The starting design is a 66-residue minibinder that lays its first and third helices against an anti-sigma factor antagonist from an Acidobacteriota bacterium. All structures and binding effects here, however plausible, are computed rather than measured.

Target: MRPRRPWPAWPRDCGVSRGACMSERTLESVSAKPASFFRERNVEGVIVLSVERGLKGQGEASLKERLDELVRQGHLQVLVDLANLPYMDSTDLGRLIRCHISVRQAGGRVRLCNLSEKVRTLMKMTRLDTVLELYTTEEEALASIRA

Starting binder: PSEEMREAIRFLRGLVEHEFADELSEEERRELRRALRRLERAPSEEGIFEAFIKLIEFLARFERRQ

Predicted complex (target, then binder):
Amino acid sequence: MRPRRPWPAWPRDCGVSRGACMSERTLESVSAKPASFFRERNVEGVIVLSVERGLKGQGEASLKERLDELVRQGHLQVLVDLANLPYMDSTDLGRLIRCHISVRQAGGRVRLCNLSEKVRTLMKMTRLDTVLELYTTEEEALASIRA
Amino acid sequence: PSEEMREAIRFLRGLVEHEFADELSEEERRELRRALRRLERAPSEEGIFEAFIKLIEFLARFERRQ
């Protein structure tokens, strides 16, 4: 598979060659590309990025770079799934803060879900839970977008 | 002061001195360092929150200048 070459870049292509990646509206998380830094789904117009290898990636693995690209493509509602990030250091937090500011300035909204108890406690102590848009589950975050 | 508060202050120090060192002006860094010194001597939840919000405000200014 590519890269270096793997499969196509970050699923703009959606894997249409198989029909397993059907429409953009209701695709399940079927991107089975191993070694991906993010697993991306489109759920009724909301892009959901599940973090697979943490938040410290650079270049094509950078969360900020991907979010900026999605916003440029018109995807203004993005949800980041942090289920695989059980704790966070200052580098991780700094990168989330950068993403939040950049996307908001471009007219989009980034929501976070599936925070571990340790990460949630950090957000409460810093009161970043009043600045960042945090949700317990993916479903709750999606519901807030549809309201 | 709880262990959670100490951890939050350490996070703030890392953000100011390392992660955003290049995005903060000399004056902004000085202001945040002053807040950090106060928090390290006498931690408080209100002070932690105020310092993080100020950091966010400074970073928003940097983004506008890009």

On binder helix 1, Phe11, Leu15, Glu19 and Phe20 cover the target stretch from Met88 to Arg98. Helix 3 runs from target Met125 and Arg127 across to Ile101 and Gln105. This design is the first lead, and every mutation is made in the binder.

## Design 1: positions 19 and 44

Mutating Glu19 to Gln and Ser44 to Thr lowers predicted affinity. Gln19 preserves the contacts with target Ser90, Thr91 and Arg98, and loop position 44 stays off the interface. Binder Glu7 loses its salt bridge to target Lys118, but nothing at the mutated sites explains the decline.

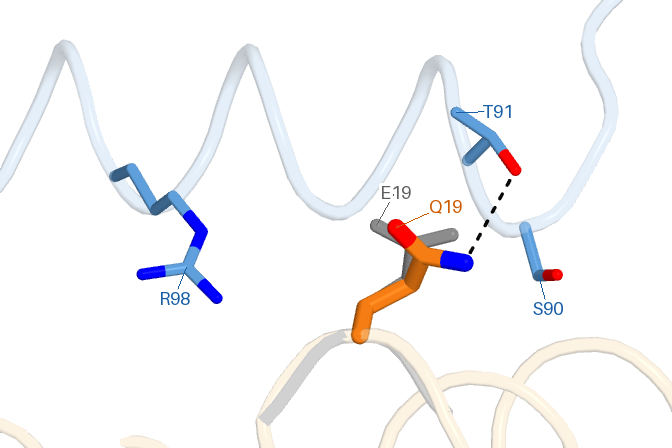
Glu19 (gray) to Gln (orange), with target Ser90, Thr91 and Arg98 (blue). Each close-up shows one of several predicted models, with close polar atoms joined by dashes; the discussion ignores those that don't recur across predictions.

## Design 2: positions 53 and 60

Ile53 to Val with Ala60 to Leu is predicted to weaken binding. On helix 3, Ile53 grazes target Val131 and the Ala60 backbone hydrogen-bonds to target Gln105. Neither replacement holds a contact, which may explain the loss, and the Glu7 salt bridge disappears again.

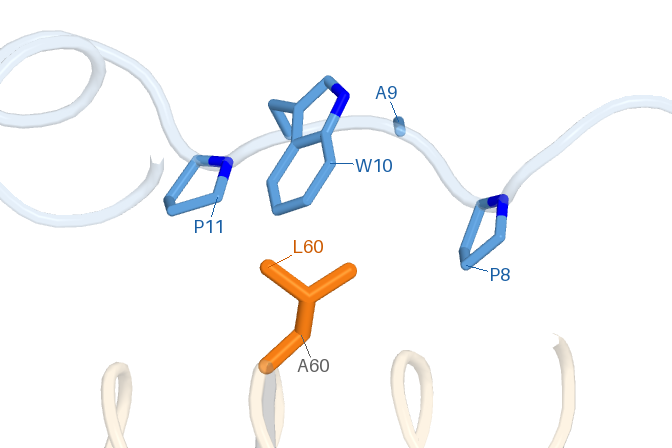
Ala60 to Leu, with target Pro8 through Pro11.

## Design 3: positions 11 and 45

With Phe11 to Leu and Glu45 to Val, predicted affinity is much higher. Leu11 gives up target Met88 but retains Asp89, Ser90, Leu93 and Leu122. Val45 packs against target Met125 as glutamate does, without putting a charge beside that nonpolar side chain. Binder Ile48 and Ile56 gain target Met125 and Leu128, respectively, suggesting a closer fit. Neither mutation can be credited alone, and both enter the current lead.

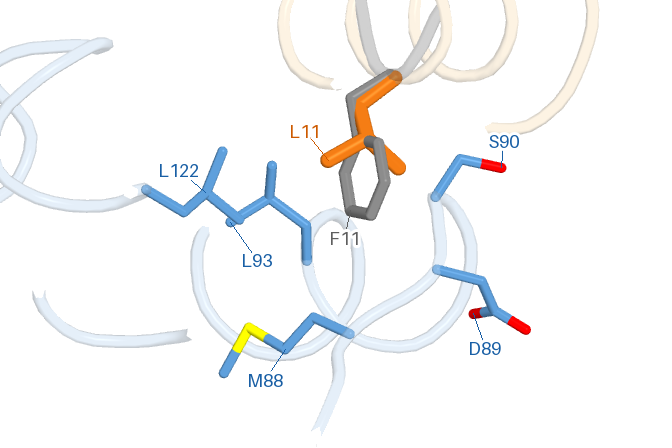
Phe11 to Leu, with target Met88, Asp89, Ser90, Leu93 and Leu122.

## Design 4: positions 15 and 20

Leu15 to Thr and Phe20 to Val are predicted to destabilize the complex severely. In the lead, Leu15 covers target Ser90 and Leu93, while Phe20 lies over target Gly94, Ile97 and Arg98. The mutant cannot be placed reliably. Its shorter, beta-branched side chains may cover less surface and suit helix 1 poorly.

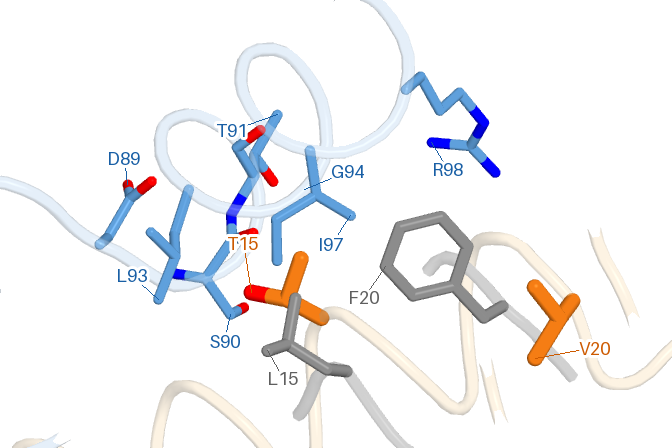
Leu15 to Thr and Phe20 to Val, overlaid on the lead's pose near target Ser90, Leu93, Gly94 and Arg98.

## Design 5: positions 20 and 53

Changing Phe20 to Trp and Ile53 to Phe gives far lower predicted affinity. Trp20 keeps the same target partners, while position 53 trades a faint contact with target Arg127 for one with Arg5. Binder Glu19 slips off target Ser90, but packing is gained elsewhere, so the contacts hardly explain so large a drop.

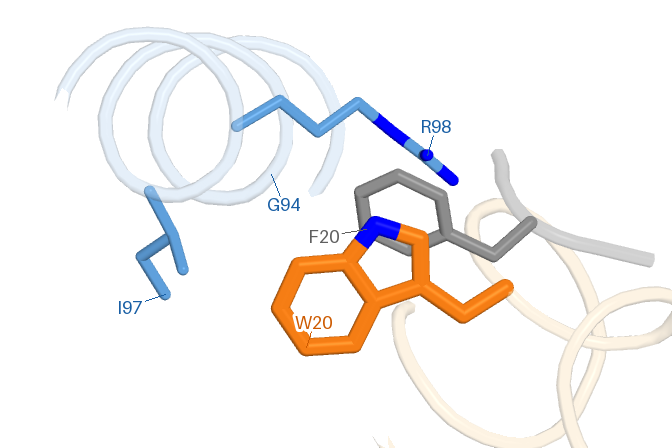
Phe20 to Trp, with target Gly94, Ile97 and Arg98.

## Design 6: positions 23 and 49

Glu23 to Gln with Phe49 to Gln is predicted to strengthen binding. Loop position 23 loses its salt bridge to target Arg98, and the binder shifts. Where Phe49 only rests against target Arg127, Gln49 also hydrogen-bonds to it and to the target's Lys124 backbone, and packs against Thr126. These bonds plausibly outweigh the lost bridge. Both mutations are carried forward.

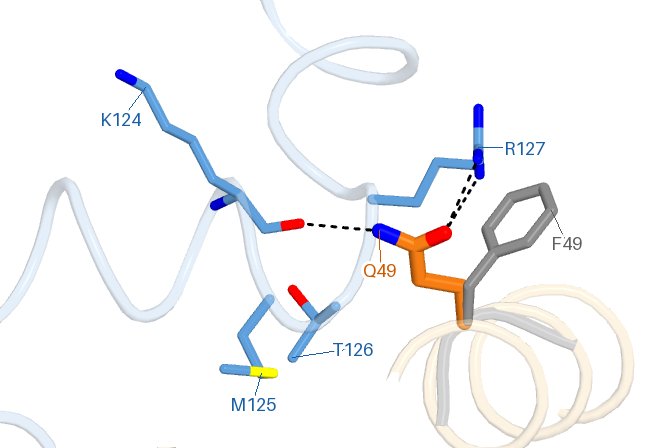
Phe49 to Gln, with target Lys124 through Arg127.

## Design 7: positions 49 and 63

Gln49 to Ile and Glu63 to Arg are predicted to weaken binding greatly. Ile49 still meets target Arg127, but its side chain cannot hydrogen-bond, a likely cost. Arg63 keeps target Gln105 and loses Ile101. The binder moves, and its Ala60 hydrogen bond breaks too.

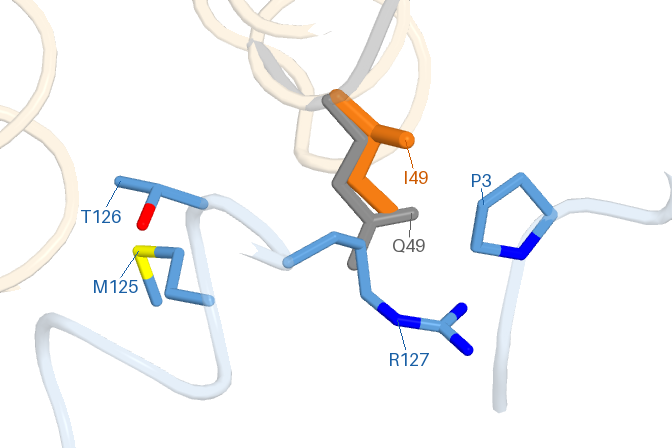
Gln49 to Ile, with target Met125, Thr126 and Arg127.

## Design 8: positions 6 and 13

After Arg6 to Lys and Arg13 to Ala, predicted affinity is far lower, and no trustworthy binding arrangement emerges. Neither helix 1 arginine has a lasting target contact in the lead, so the contacts leave this result unexplained.

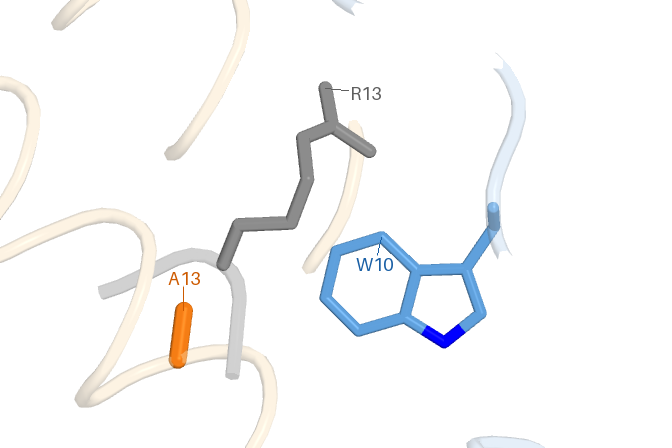
Arg13 to Ala, overlaid on the lead's pose with target Trp10.

## Design 9: positions 41 and 60

Arg41 to Glu with Ala60 to Val leaves predicted affinity about the same. Position 41, on helix 2, stays clear of the target. Val60 exchanges alanine's backbone hydrogen bond for glancing contacts with target Ile101 and Gln105, suggesting that bond is dispensable. The current lead stands.

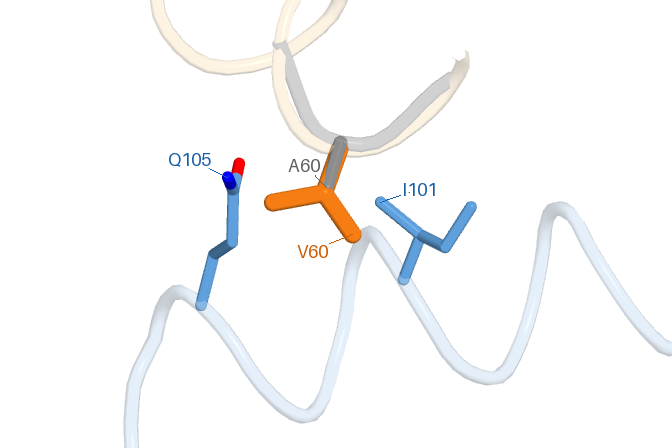
Ala60 to Val, with target Ile101 and Gln105.

## Design 10: positions 17 and 48

Mutating Glu17 to Gln and Ile48 to Lys is predicted to destabilize the complex strongly, leaving the binder's placement uncertain. Glu17 has no regular target partner, whereas Ile48 sits against target Met125. A charge at that hydrophobic contact seems the likelier cause.

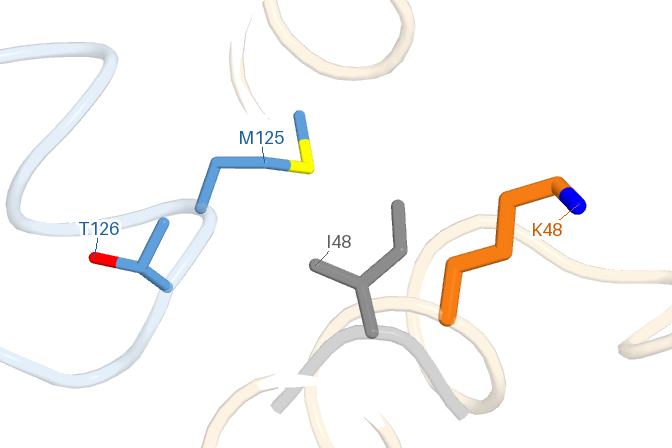
Ile48 to Lys, overlaid on the lead's pose with target Met125 and Thr126.

## Design 11: positions 15 and 17

Leu15 to Thr, paired with Glu17 to Val, sharply lowers predicted affinity and yields no dependable pose. Position 17 lies outside the lead's interface. Because design 4 shares Thr15, the evidence points toward leucine's packing against target Ser90 and Leu93, although neither design isolates it.

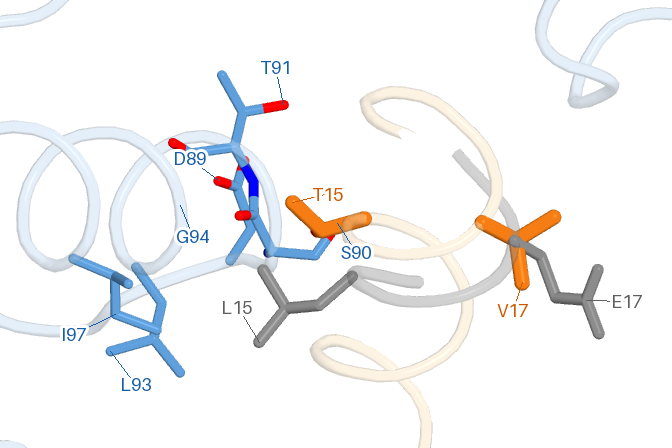
Leu15 to Thr and Glu17 to Val, overlaid on the lead's pose with target Ser90, Leu93 and Ile97.

## Design 12: positions 10 and 53

Arg10 to Ile and Ile53 to Leu have little predicted effect on binding. Previously free of contacts, position 10 now brushes target Trp10. Leu53, a conservative replacement, maintains the packing against target Arg127. Added contacts with target Trp7 and Ile97 bring no evident benefit, and neither mutation is kept.

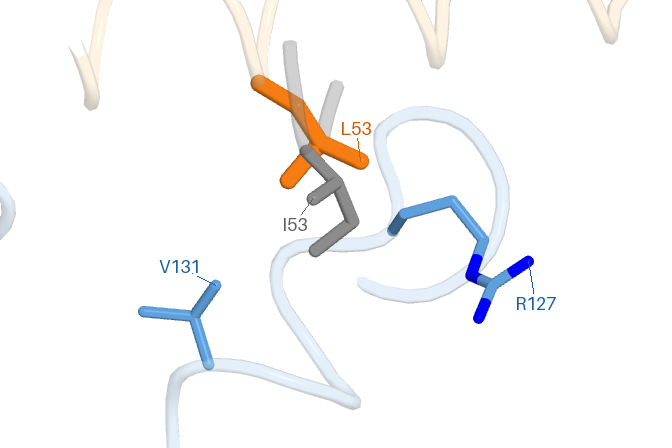
Ile53 to Leu, with target Arg127 and Val131.

## Design 13: positions 13 and 41

With Arg13 to Lys and Arg41 to Tyr, predicted affinity is essentially unchanged. Neither position engages the target before or after. The binder shifts, gaining packing against target Thr126 and Leu128 but losing the Ala60 hydrogen bond, perhaps an even trade. The lead is retained.

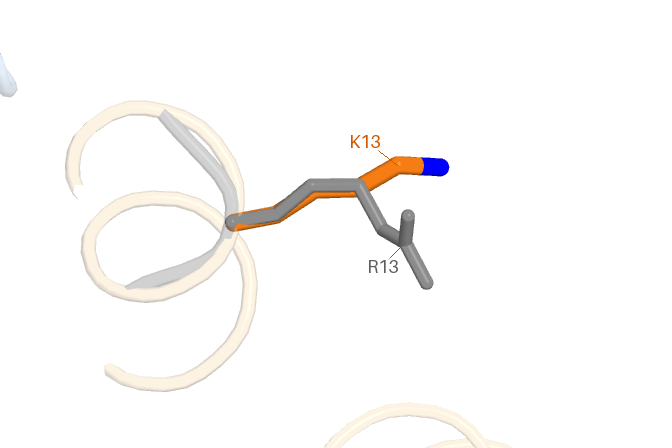
Arg13 to Lys, with no target residue near enough to draw.

## Design 14: positions 18 and 40

His18 to Tyr and Glu40 to Tyr are predicted neither to stabilize nor to destabilize the complex appreciably. These sites, on helices 1 and 2, remain outside the interface. Contacts elsewhere rearrange much as in design 13, and the lead stays.

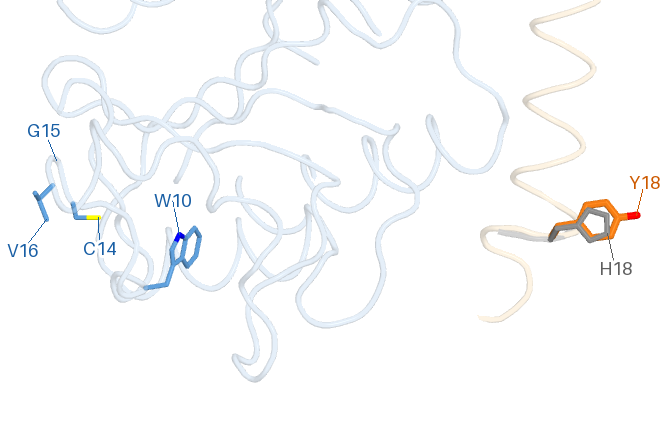
His18 to Tyr, with target Trp10, Cys14, Gly15 and Val16.

## Design 15: positions 20 and 63

Changing Phe20 to Gln and Glu63 to Asp keeps predicted affinity roughly level. In a shifted pose, Gln20 replaces the ring's packing with hydrogen bonds to target Arg98 and the Gly94 backbone, which may compensate. Asp63 retains target Ile101 and Gln105. The pair is not adopted.

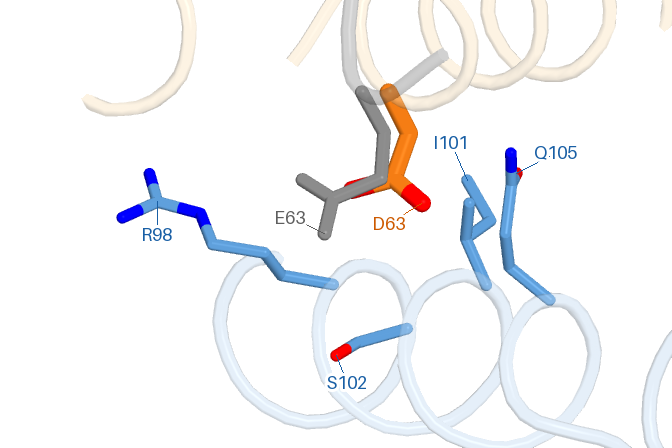
Glu63 to Asp, with target Arg98, Ile101, Ser102 and Gln105.

## Design 16: positions 59 and 60

Leu59 to Ala with Ala60 to Ile is predicted to stabilize the complex. Packing against target Ile101 passes from position 59 to Ile60, which gives up the backbone bond to target Gln105. As the binder resettles, its Asp22 forms a salt bridge with target Arg98, and its Ile48 and Phe52 gain target Thr126 and Leu128, though some packing against target Leu93 is lost. Moving the bulk one residue along may seat helix 3 better. This becomes the current lead.

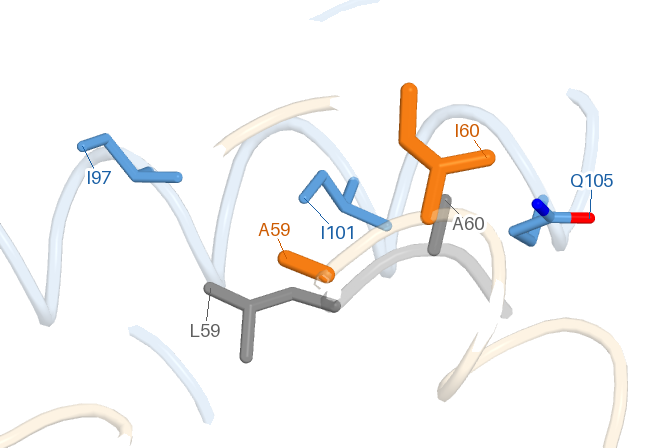
Leu59 to Ala and Ala60 to Ile, with target Ile97, Ile101 and Gln105.

## Design 17: positions 2 and 14

Ser2 to Tyr and Gly14 to Thr make predicted affinity much lower. Position 2, near the N-terminus, loses a faint contact with target Met125. Thr14 presses against target Ser90, which glycine only skims, while binder Leu15 and Glu19 lose that serine and Ile48 loses target Met125. The added side chain may wedge helix 1 away.

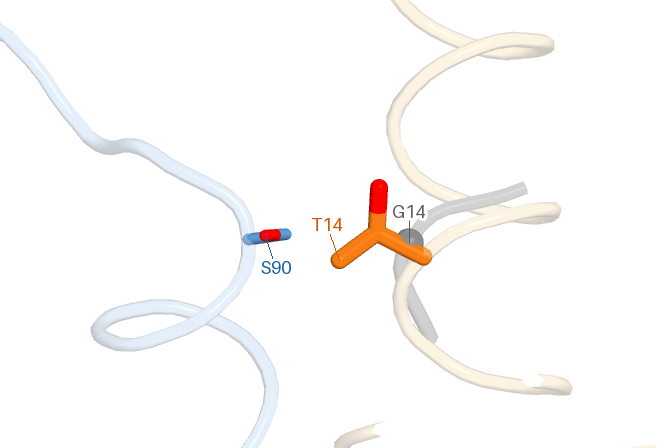
Gly14 to Thr, with target Ser90.

## Design 18: positions 49 and 56

Gln49 to Tyr with Ile56 to Arg is predicted to weaken binding substantially. In the current lead, Gln49 hydrogen-bonds to the target backbone at Lys124 and Met125, whereas Tyr49 only leans on target Arg127. Arg56 abandons isoleucine's hydrophobic partners, target Ile97 and Leu128, and the pose changes. Either loss could contribute.

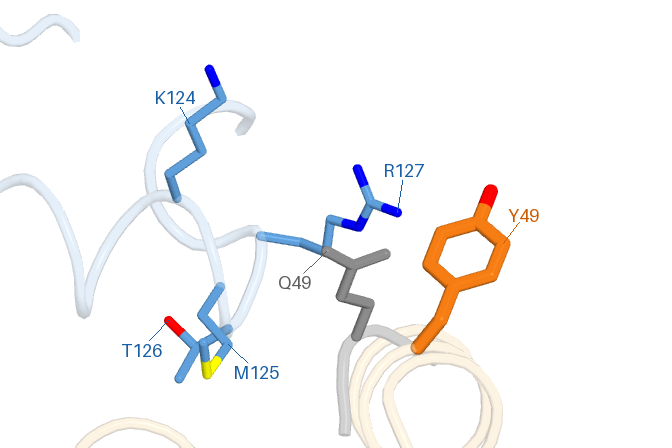
Gln49 to Tyr, with target Lys124 through Arg127.

## Design 19: positions 20 and 49

For Phe20 to Ile and Gln49 to Ile, predicted affinity is far lower, with no convincing docked structure. Ile20 lacks the ring that covers target Gly94, and Ile49 lacks the amide that bonds to the target backbone. The echo of design 7 implicates position 49 without clearing position 20.

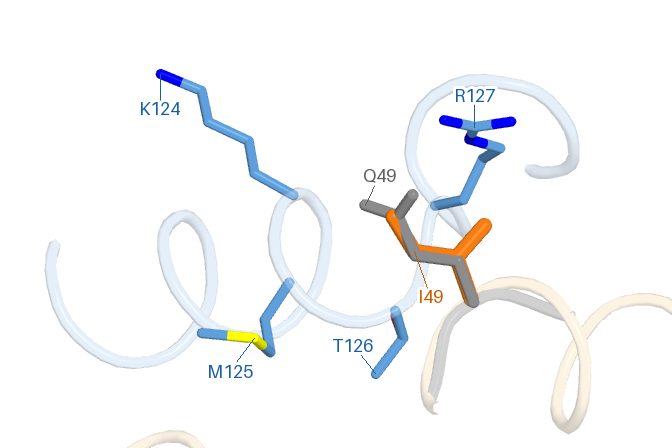
Gln49 to Ile, overlaid on the lead's pose with target Lys124 through Arg127.

## What the target wants

Design 16 is the best overall, with a confidently modelled interface and much higher predicted affinity than the start. It carries Phe11 to Leu, Glu23 to Gln, Glu45 to Val, Phe49 to Gln, Leu59 to Ala and Ala60 to Ile.

Final binder: PSEEMREAIRLLRGLVEHEFADQLSEEERRELRRALRRLERAPSVEGIQEAFIKLIEFAIRFERRQ

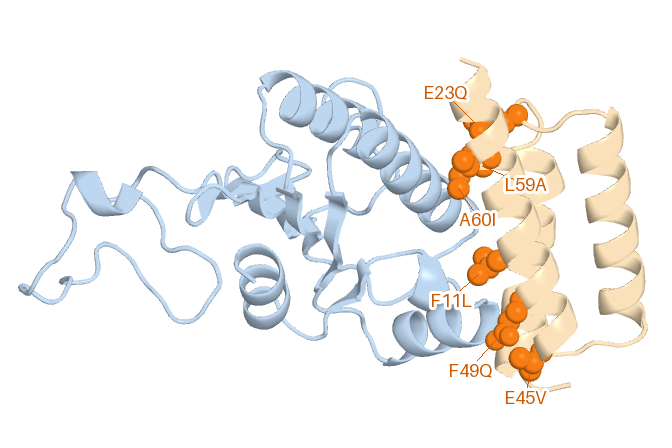
The final complex, with the target pale blue, the binder pale orange and the mutated side chains as orange spheres.

Because mutations come in pairs, preferences at single positions are inferences. On binder helix 1, the predictions favor leucines at 11 and 15 around target Ser90, glycine at 14, and Glu19 bonded to target Thr91. Binder position 20 accepts either phenylalanine's packing or glutamine's hydrogen bonds, and nearby Asp22 pairs with target Arg98.

On helix 3, they favor a nonpolar face of Val45, Ile48, Phe52, Ile56 and Ile60, spanning target Met125, Thr126, Leu128, Ile97 and Ile101. Within that face, binder position 49 does best as a glutamine that hydrogen-bonds to the target backbone.

The predictions argue against positive charges at binder positions 48 and 56, isoleucine or aromatic rings at 49, and threonine at 14 or 15. Changes at binder positions 18, 40 and 41 appear to offer little, while the unexplained result at 6 and 13 warns that a residue without target contacts is not always safe to replace.